# Mutating a minibinder against phosphoribosylaminoimidazole synthetase

The binder covered a surface of Bacillales phosphoribosylaminoimidazole synthetase made of two neighbouring patches. One consisted of strands and loops rich in tyrosine, and the other was a glutamate-rich stretch of helix and loop.

Target sequence: MKVRCITDDGYLFSPRKVREGYNQKTTYNGIEVNRDYNVYGILFYEDGLRYLLFDDYETPYWYPAELFEVIENKIPETWYYKFYGYDEEGISAIWGYDELVHSEKHFDGLSEQEPEEIELFLKIKKEMYN

Starting minibinder, 66 residues: QGLMDRMRQTFSPPTYLAGVYFLWARKKGASPDEAIRQALAAHPGVVFDAEDLRDLDEFNREFQRR

Co-folded model of the target and the binder:
Amino acid sequence: MKVRCITDDGYLFSPRKVREGYNQKTTYNGIEVNRDYNVYGILFYEDGLRYLLFDDYETPYWYPAELFEVIENKIPETWYYKFYGYDEEGISAIWGYDELVHSEKHFDGLSEQEPEEIELFLKIKKEMYN
Amino acid sequence: QGLMDRMRQTFSPPTYLAGVYFLWARKKGASPDEAIRQALAAHPGVVFDAEDLRDLDEFNREFQRR
Repeated sequence: MKVRCITDDGYLFSPRKVREGYNQKTTYNGIEVNRDYNVYGILFYEDGLRYLLFDDYETPYWYPAELFEVIENKIPETWYYKFYGYDEEGISAIWGYDELVHSEKHFDGLSEQEPEEIELFLKIKKEMYN
Repeated sequence: QGLMDRMRQTFSPPTYLAGVYFLWARKKGASPDEAIRQALAAHPGVVFDAEDLRDLDEFNREFQRR
């Protein structure tokens, strides 16, 4: 799956997301308008989708889906899916490679930019879109 | 990601990533000097100037509280 950045701020956030603390002036320094990014995972967090991208910082990082247009909609056949329900701490569902979906250590470590989990991601990345 | 977003607003991309390695080394018990050494060894070509080191110290104090 590949996406194109159409904005690097919150201008396109839905009214619901704005009420939940997102705002139209938030900026995202790791992406650039008109650049294309491969998607390495999808998260339903709070009331919106987020994409796991390999961004301009050369790190795996979560971005709101509203910042992008989908230009290739094929999802890797090796991905897993998990539904958590709507009563959890904002996470409802995740799609992605095995470790992203099944290892809490890996998911949490990526969110906190832990080097070991970034390095695991980089190894997996080399094989995902070859 | 809130702290990481603020680090991205503070540092260039190479310095950001080295800075993240520094924070995690500190969280795992490395001394300041050892954490700097580990970060720079993992990211050849990065240099922390005096302003970078002040900013990293502030971010580290916040990161340790989490």

Every structure and outcome described here was computed, so effects on binding are plausible estimates rather than measurements.

The binder's first helix lay against target Asp55, Tyr57, Thr59, Tyr61 and Tyr63. Its second helix ran from target Tyr57 to the stretch between Glu112 and Glu116. Each round mutated the parent, meaning the best design up to that point.

## Round 1: P13W

The P13W variant was predicted to bind less tightly than the parent. Binder Pro13, in the second helix, had rested against target Tyr57. Tryptophan kept that contact and added a hydrogen bond to the tyrosine's backbone, so the contacts did not explain the loss. Proline's rigidity may have helped to shape the start of the helix.

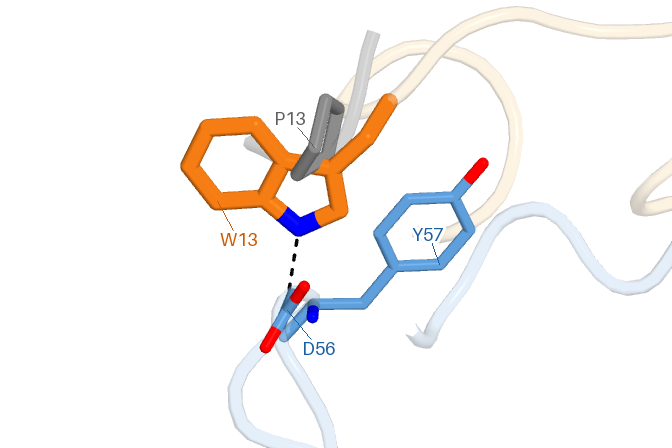
P13W beside target Asp56 and Tyr57, with the old side chain in gray, the new one in orange and target residues in blue. These views use one predicted model apiece and draw its polar contacts as dashes; some don't hold up in repeat predictions, and the text doesn't count them.

## Round 2: F63L

The computed estimate was that F63L weakened binding. Binder Phe63, in the fourth helix, had only grazed target Glu112, and leucine made no lasting contact. With so little changed at the interface, the cost may have arisen within the binder.

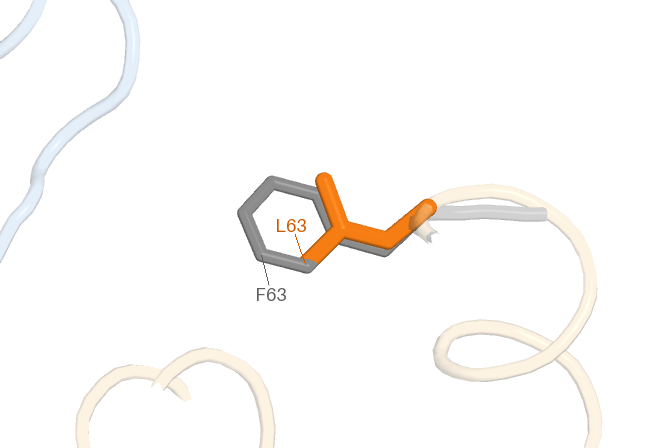
F63L, with the old binder laid onto the new pose and no target residue near enough to be drawn.

## Round 3: Y16E

In the model, the Y16E variant engaged the target less strongly than the parent did. Binder Tyr16, in the second helix, had linked the two patches by leaning on target Tyr57 and hydrogen bonding to Gln113. Glutamate did neither, and its negative charge probably suited this acidic surface poorly.

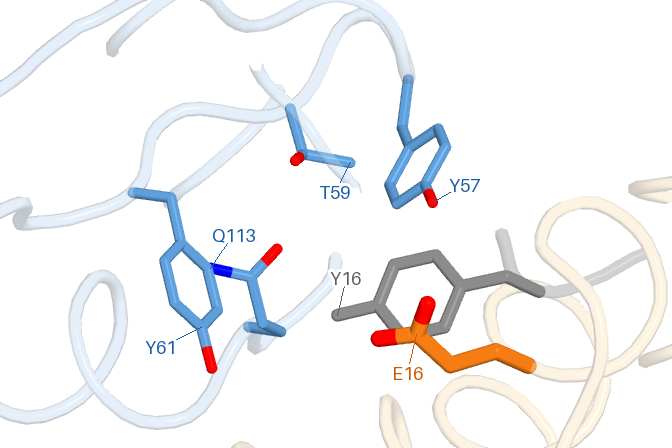
Y16E with target Tyr57, Thr59, Tyr61 and Gln113.

## Round 4: F63H

Introducing F63H left predicted binding about level. Histidine gave up the glancing contact with target Glu112, which suggested that this contact mattered little. The mutation offered no clear gain and was not kept.

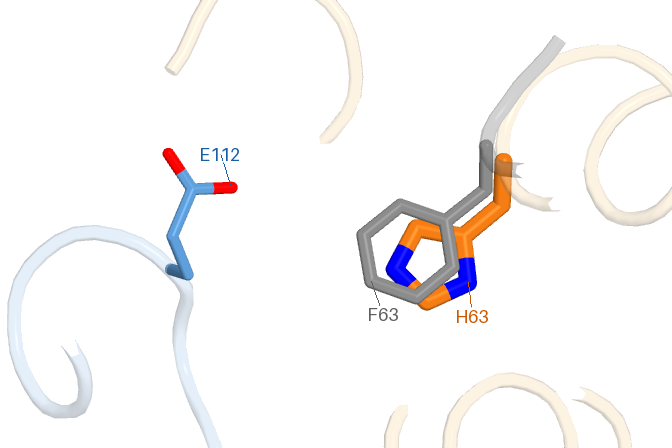
F63H near target Glu112.

## Round 5: Y16M

With Y16M, the binder's modelled hold on the target loosened. Methionine still lay against target Tyr57 but could not replace the hydrogen bond to Gln113. Binder Asp5 gained contact with target Tyr61, while binder Gln1 lost its contact there and its bond to the Trp62 backbone. A greasy side chain apparently did only part of tyrosine's job.

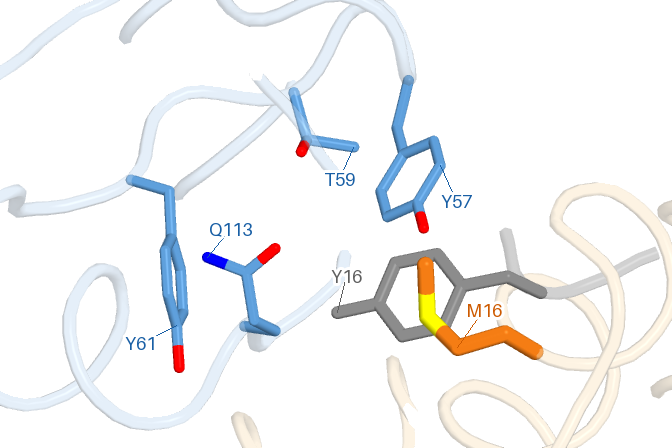
Y16M among target Tyr57, Thr59, Tyr61 and Gln113.

## Round 6: R8Q

Predicted affinity fell after R8Q. Binder Arg8, in the first helix, had formed a salt bridge with target Asp55, hydrogen bonded to Thr59 and Tyr63, and lain against Tyr57 and Tyr61. It also made a backbone hydrogen bond with Tyr57. Glutamine preserved that bond and the packing, but lost the salt bridge and the bonds to Thr59 and Tyr63. Being shorter and neutral, it probably could not satisfy this polar site.

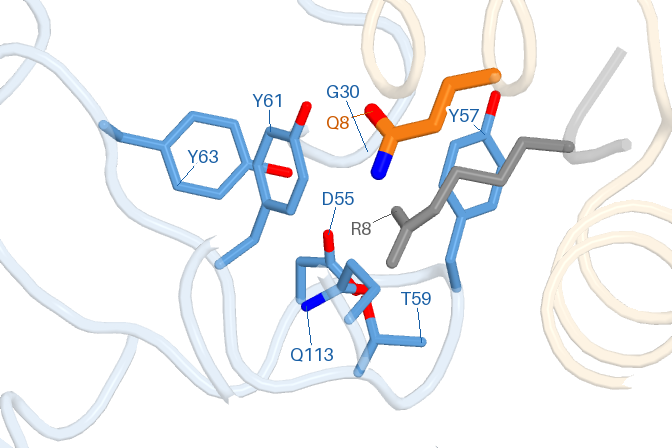
R8Q with target Asp55, Tyr57, Thr59, Tyr61 and Tyr63.

## Round 7: V20Q

The V20Q variant was expected to bind less tightly than the parent. Binder Val20, in the second helix, had touched target Gln113, and glutamine did the same, although binder Gln1 lost its bond to the target Trp62 backbone. The local contacts gave no clear explanation. A compact nonpolar group may simply have fitted better.

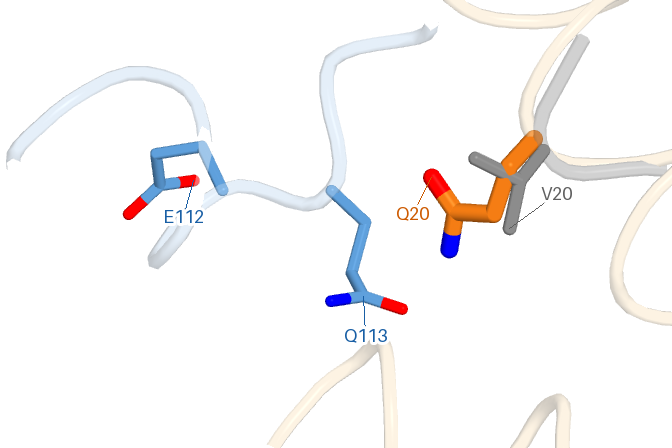
V20Q beside target Glu112 and Gln113.

## Round 8: R8F

The prediction was that R8F greatly weakened binding. Phenylalanine settled against target Tyr28, Tyr61 and Tyr63, but all of arginine's polar bonds disappeared and the binder shifted. New contacts, including a salt bridge from binder Asp5 to target Arg50, came as binder Gln1 and Met4 left target Tyr61. Aromatic packing seemed a poor substitute for pairing with Asp55.

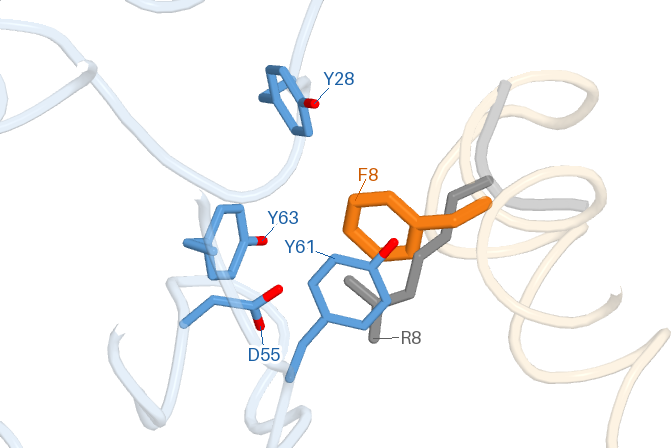
R8F with target Tyr28, Asp55, Tyr61 and Tyr63, the old binder laid onto the new pose.

## Round 9: R8H

The modelled R8H variant engaged the target far less strongly than the parent did. Histidine stayed against target Tyr57 and Tyr61 and made backbone hydrogen bonds with Asn29 and Tyr57. However, the links to Asp55, Thr59 and Tyr63 were gone. Short and usually uncharged, histidine likely lacked both the reach and the charge for this site.

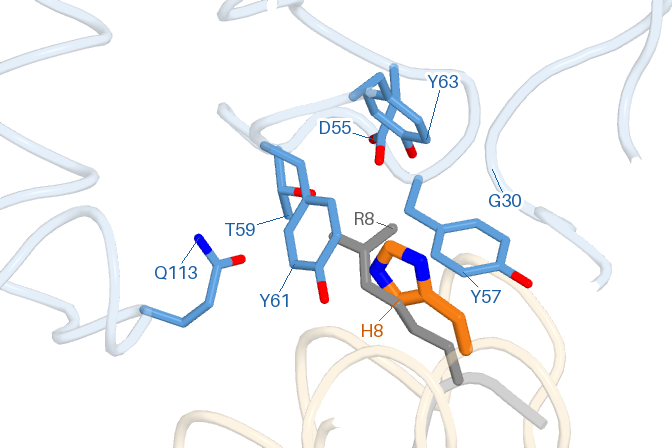
R8H among target Asp55, Tyr57, Thr59, Tyr61 and Tyr63.

## Round 10: R8Y

Introducing R8Y gave looser predicted binding. Tyrosine touched target Tyr61 and hydrogen bonded to Asp55, but arginine's other contacts were lost, and binder Tyr16 came away from target Tyr57. Reaching Asp55 may explain why tyrosine cost less than phenylalanine, though a neutral hydroxyl did not appear to replace a salt bridge.

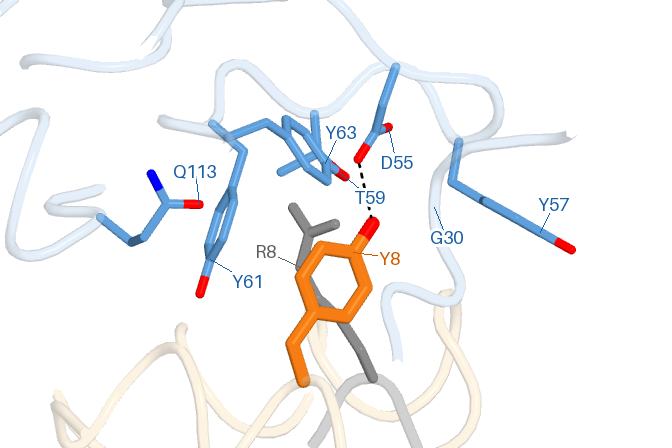
R8Y with target Asp55, Tyr57, Thr59, Tyr61 and Tyr63.

## Round 11: Q9G

With Q9G, the computed hold on the target was essentially unchanged. Binder Gln9, in the first helix, had only brushed target Thr27 and Asn29, and glycine still skimmed Asn29. The side chain seemed to contribute little in this parent, which was retained.

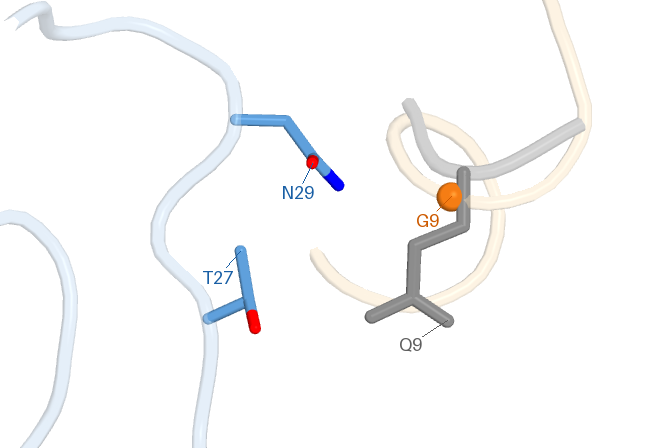
Q9G near target Thr27 and Asn29.

## Round 12: Y16R

Predicted affinity dropped sharply after Y16R. Arginine made only faint contact with target Tyr57 and Thr59, and the hydrogen bond to Gln113 was lost. The binder shifted, pulling its Met4 off target Tyr61 and loosening its Arg8 from target Tyr57. Even on an acidic target, this position appeared to need tyrosine's ring and hydroxyl more than a positive charge.

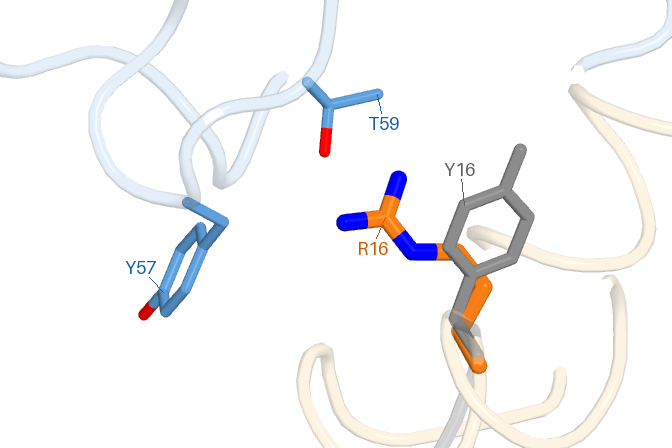
Y16R beside target Tyr57 and Thr59, with the old binder laid onto the new pose.

## Round 13: M4F

The M4F variant was predicted to bind more tightly than the parent. Binder Met4, in the first helix, had sat between target Tyr61 and Gln113. Phenylalanine kept both contacts and extended to Glu112, while binder Trp24 gained contact with target Gln113. The broad, rigid ring probably filled the space between the patches better. Binder Gln1 lost its contacts with target Tyr61 and Trp62, which were apparently dispensable. The M4F variant became the parent.

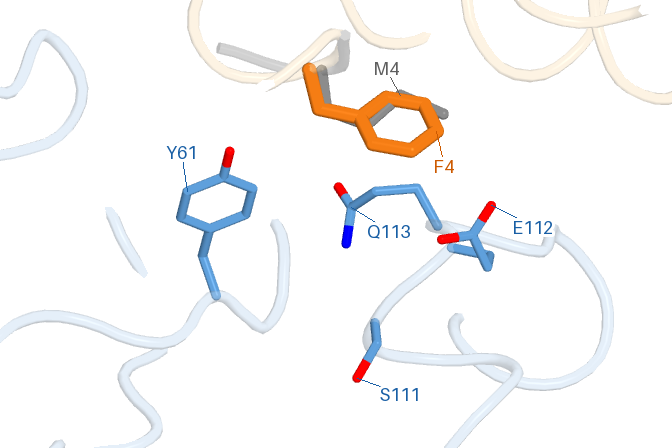
M4F with target Tyr61, Ser111, Glu112 and Gln113.

## Round 14: W24F

The computed estimate was that W24F greatly weakened binding. In the new parent, Trp24 of the second helix lay across target Glu112 to Pro115 and hydrogen bonded to the backbone at Glu112 and Gln113. Phenylalanine still touched Gln113, Glu114 and Pro115, but lost Glu112 and, having no ring NH, both hydrogen bonds. Binder Phe4 also slipped off target Tyr61, suggesting that the tryptophan helped to seat the first helix as well.

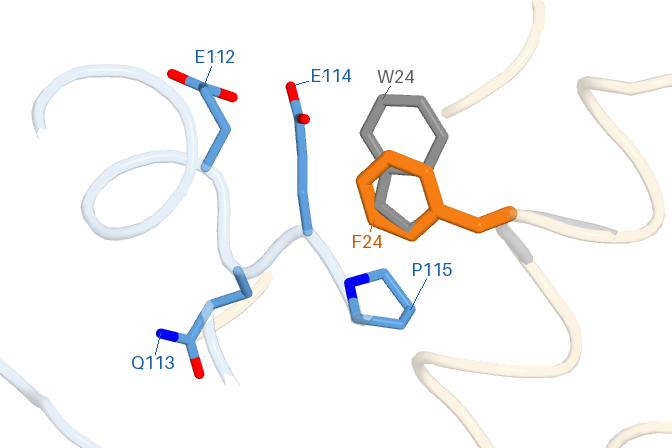
W24F against target Glu112, Gln113, Glu114 and Pro115.

## Round 15: F63Y

In the model, the F63Y variant engaged the target less strongly than the parent did. Tyrosine turned a glancing contact with target Glu112 into a hydrogen bond. Meanwhile, binder Lys28 lost its salt bridge to target Glu116, and binder Arg8 lost its bond to target Tyr63. Those losses may have outweighed one new bond at the edge of the interface.

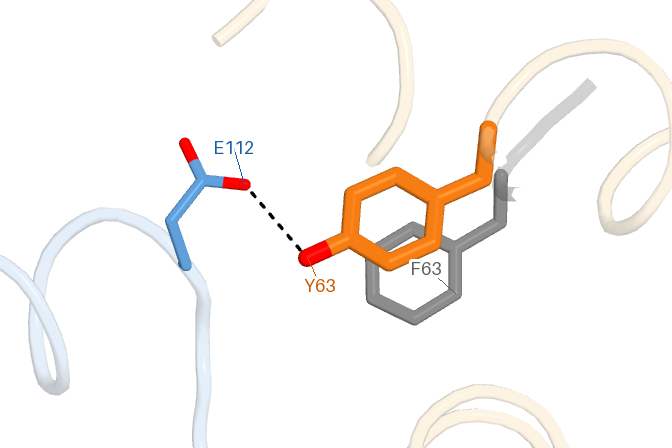
F63Y beside target Glu112.

## Round 16: R8K

Introducing R8K gave tighter predicted binding. Lysine kept the salt bridge to target Asp55, the hydrogen bonds with Thr59 and Tyr57, and the packing against Tyr57 and Tyr61. It lacked the bond to Tyr63 but added a backbone hydrogen bond with Asn29. Binder Gln1 now touched target Thr26, binder Gln9 bonded to the target Thr27 backbone, and binder Phe11 made a backbone bond with target Tyr57. The slimmer side chain may have let the helix settle closer while preserving the charge pair. R8K was kept.

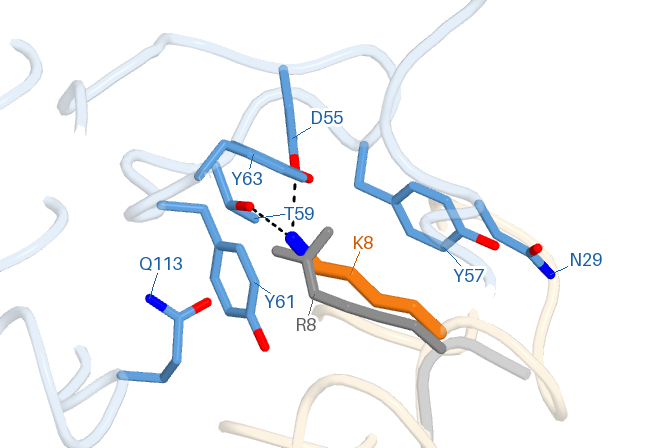
R8K with target Asn29, Asp55, Tyr57, Thr59, Tyr61 and Tyr63.

## The final design: M4F and R8K

The best design overall combined M4F and R8K. It was predicted to bind far better than the starting design, and its interface was modelled with confidence.

Final sequence: QGLFDRMKQTFSPPTYLAGVYFLWARKKGASPDEAIRQALAAHPGVVFDAEDLRDLDEFNREFQRR

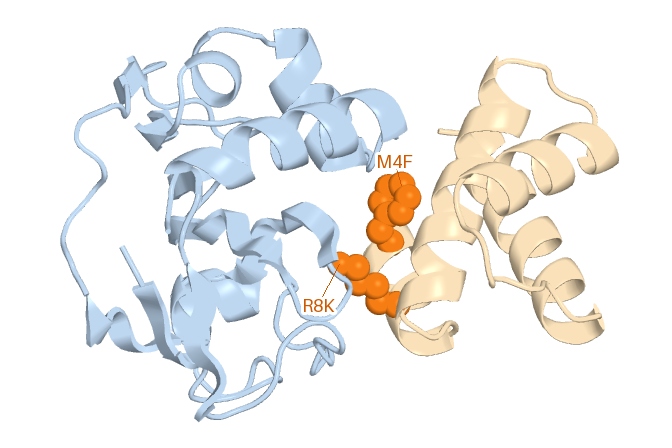
The whole final complex, with the target in pale blue, the binder in pale orange and the side chains changed by M4F and R8K as orange spheres.

## What this target wants from a binder

The predictions favored an interface carried by binder positions 4, 8, 16 and 24. Position 8 called for a long, flexible, positive side chain to pair with target Asp55, with lysine ahead of arginine. At position 4, phenylalanine suited the space between target Tyr61, Glu112 and Gln113. Position 16 favored tyrosine, joining target Tyr57 to Gln113, and position 24 favored tryptophan, whose ring could both cover the Glu112 to Pro115 stretch and bond to its backbone.

Around this core, binder Pro13 and Val20 were better left in place. Binder Lys28 and Arg66 paired with target glutamates, although neither was mutated to test its worth.

The predictions argued against neutral or aromatic residues at position 8, glutamate, arginine or methionine at 16, and loss of the ring NH at 24. They also gave no reason to pursue extra hydrogen bonds with tryptophan at 13 or tyrosine at 63, since both variants gained a bond and were still expected to bind more weakly.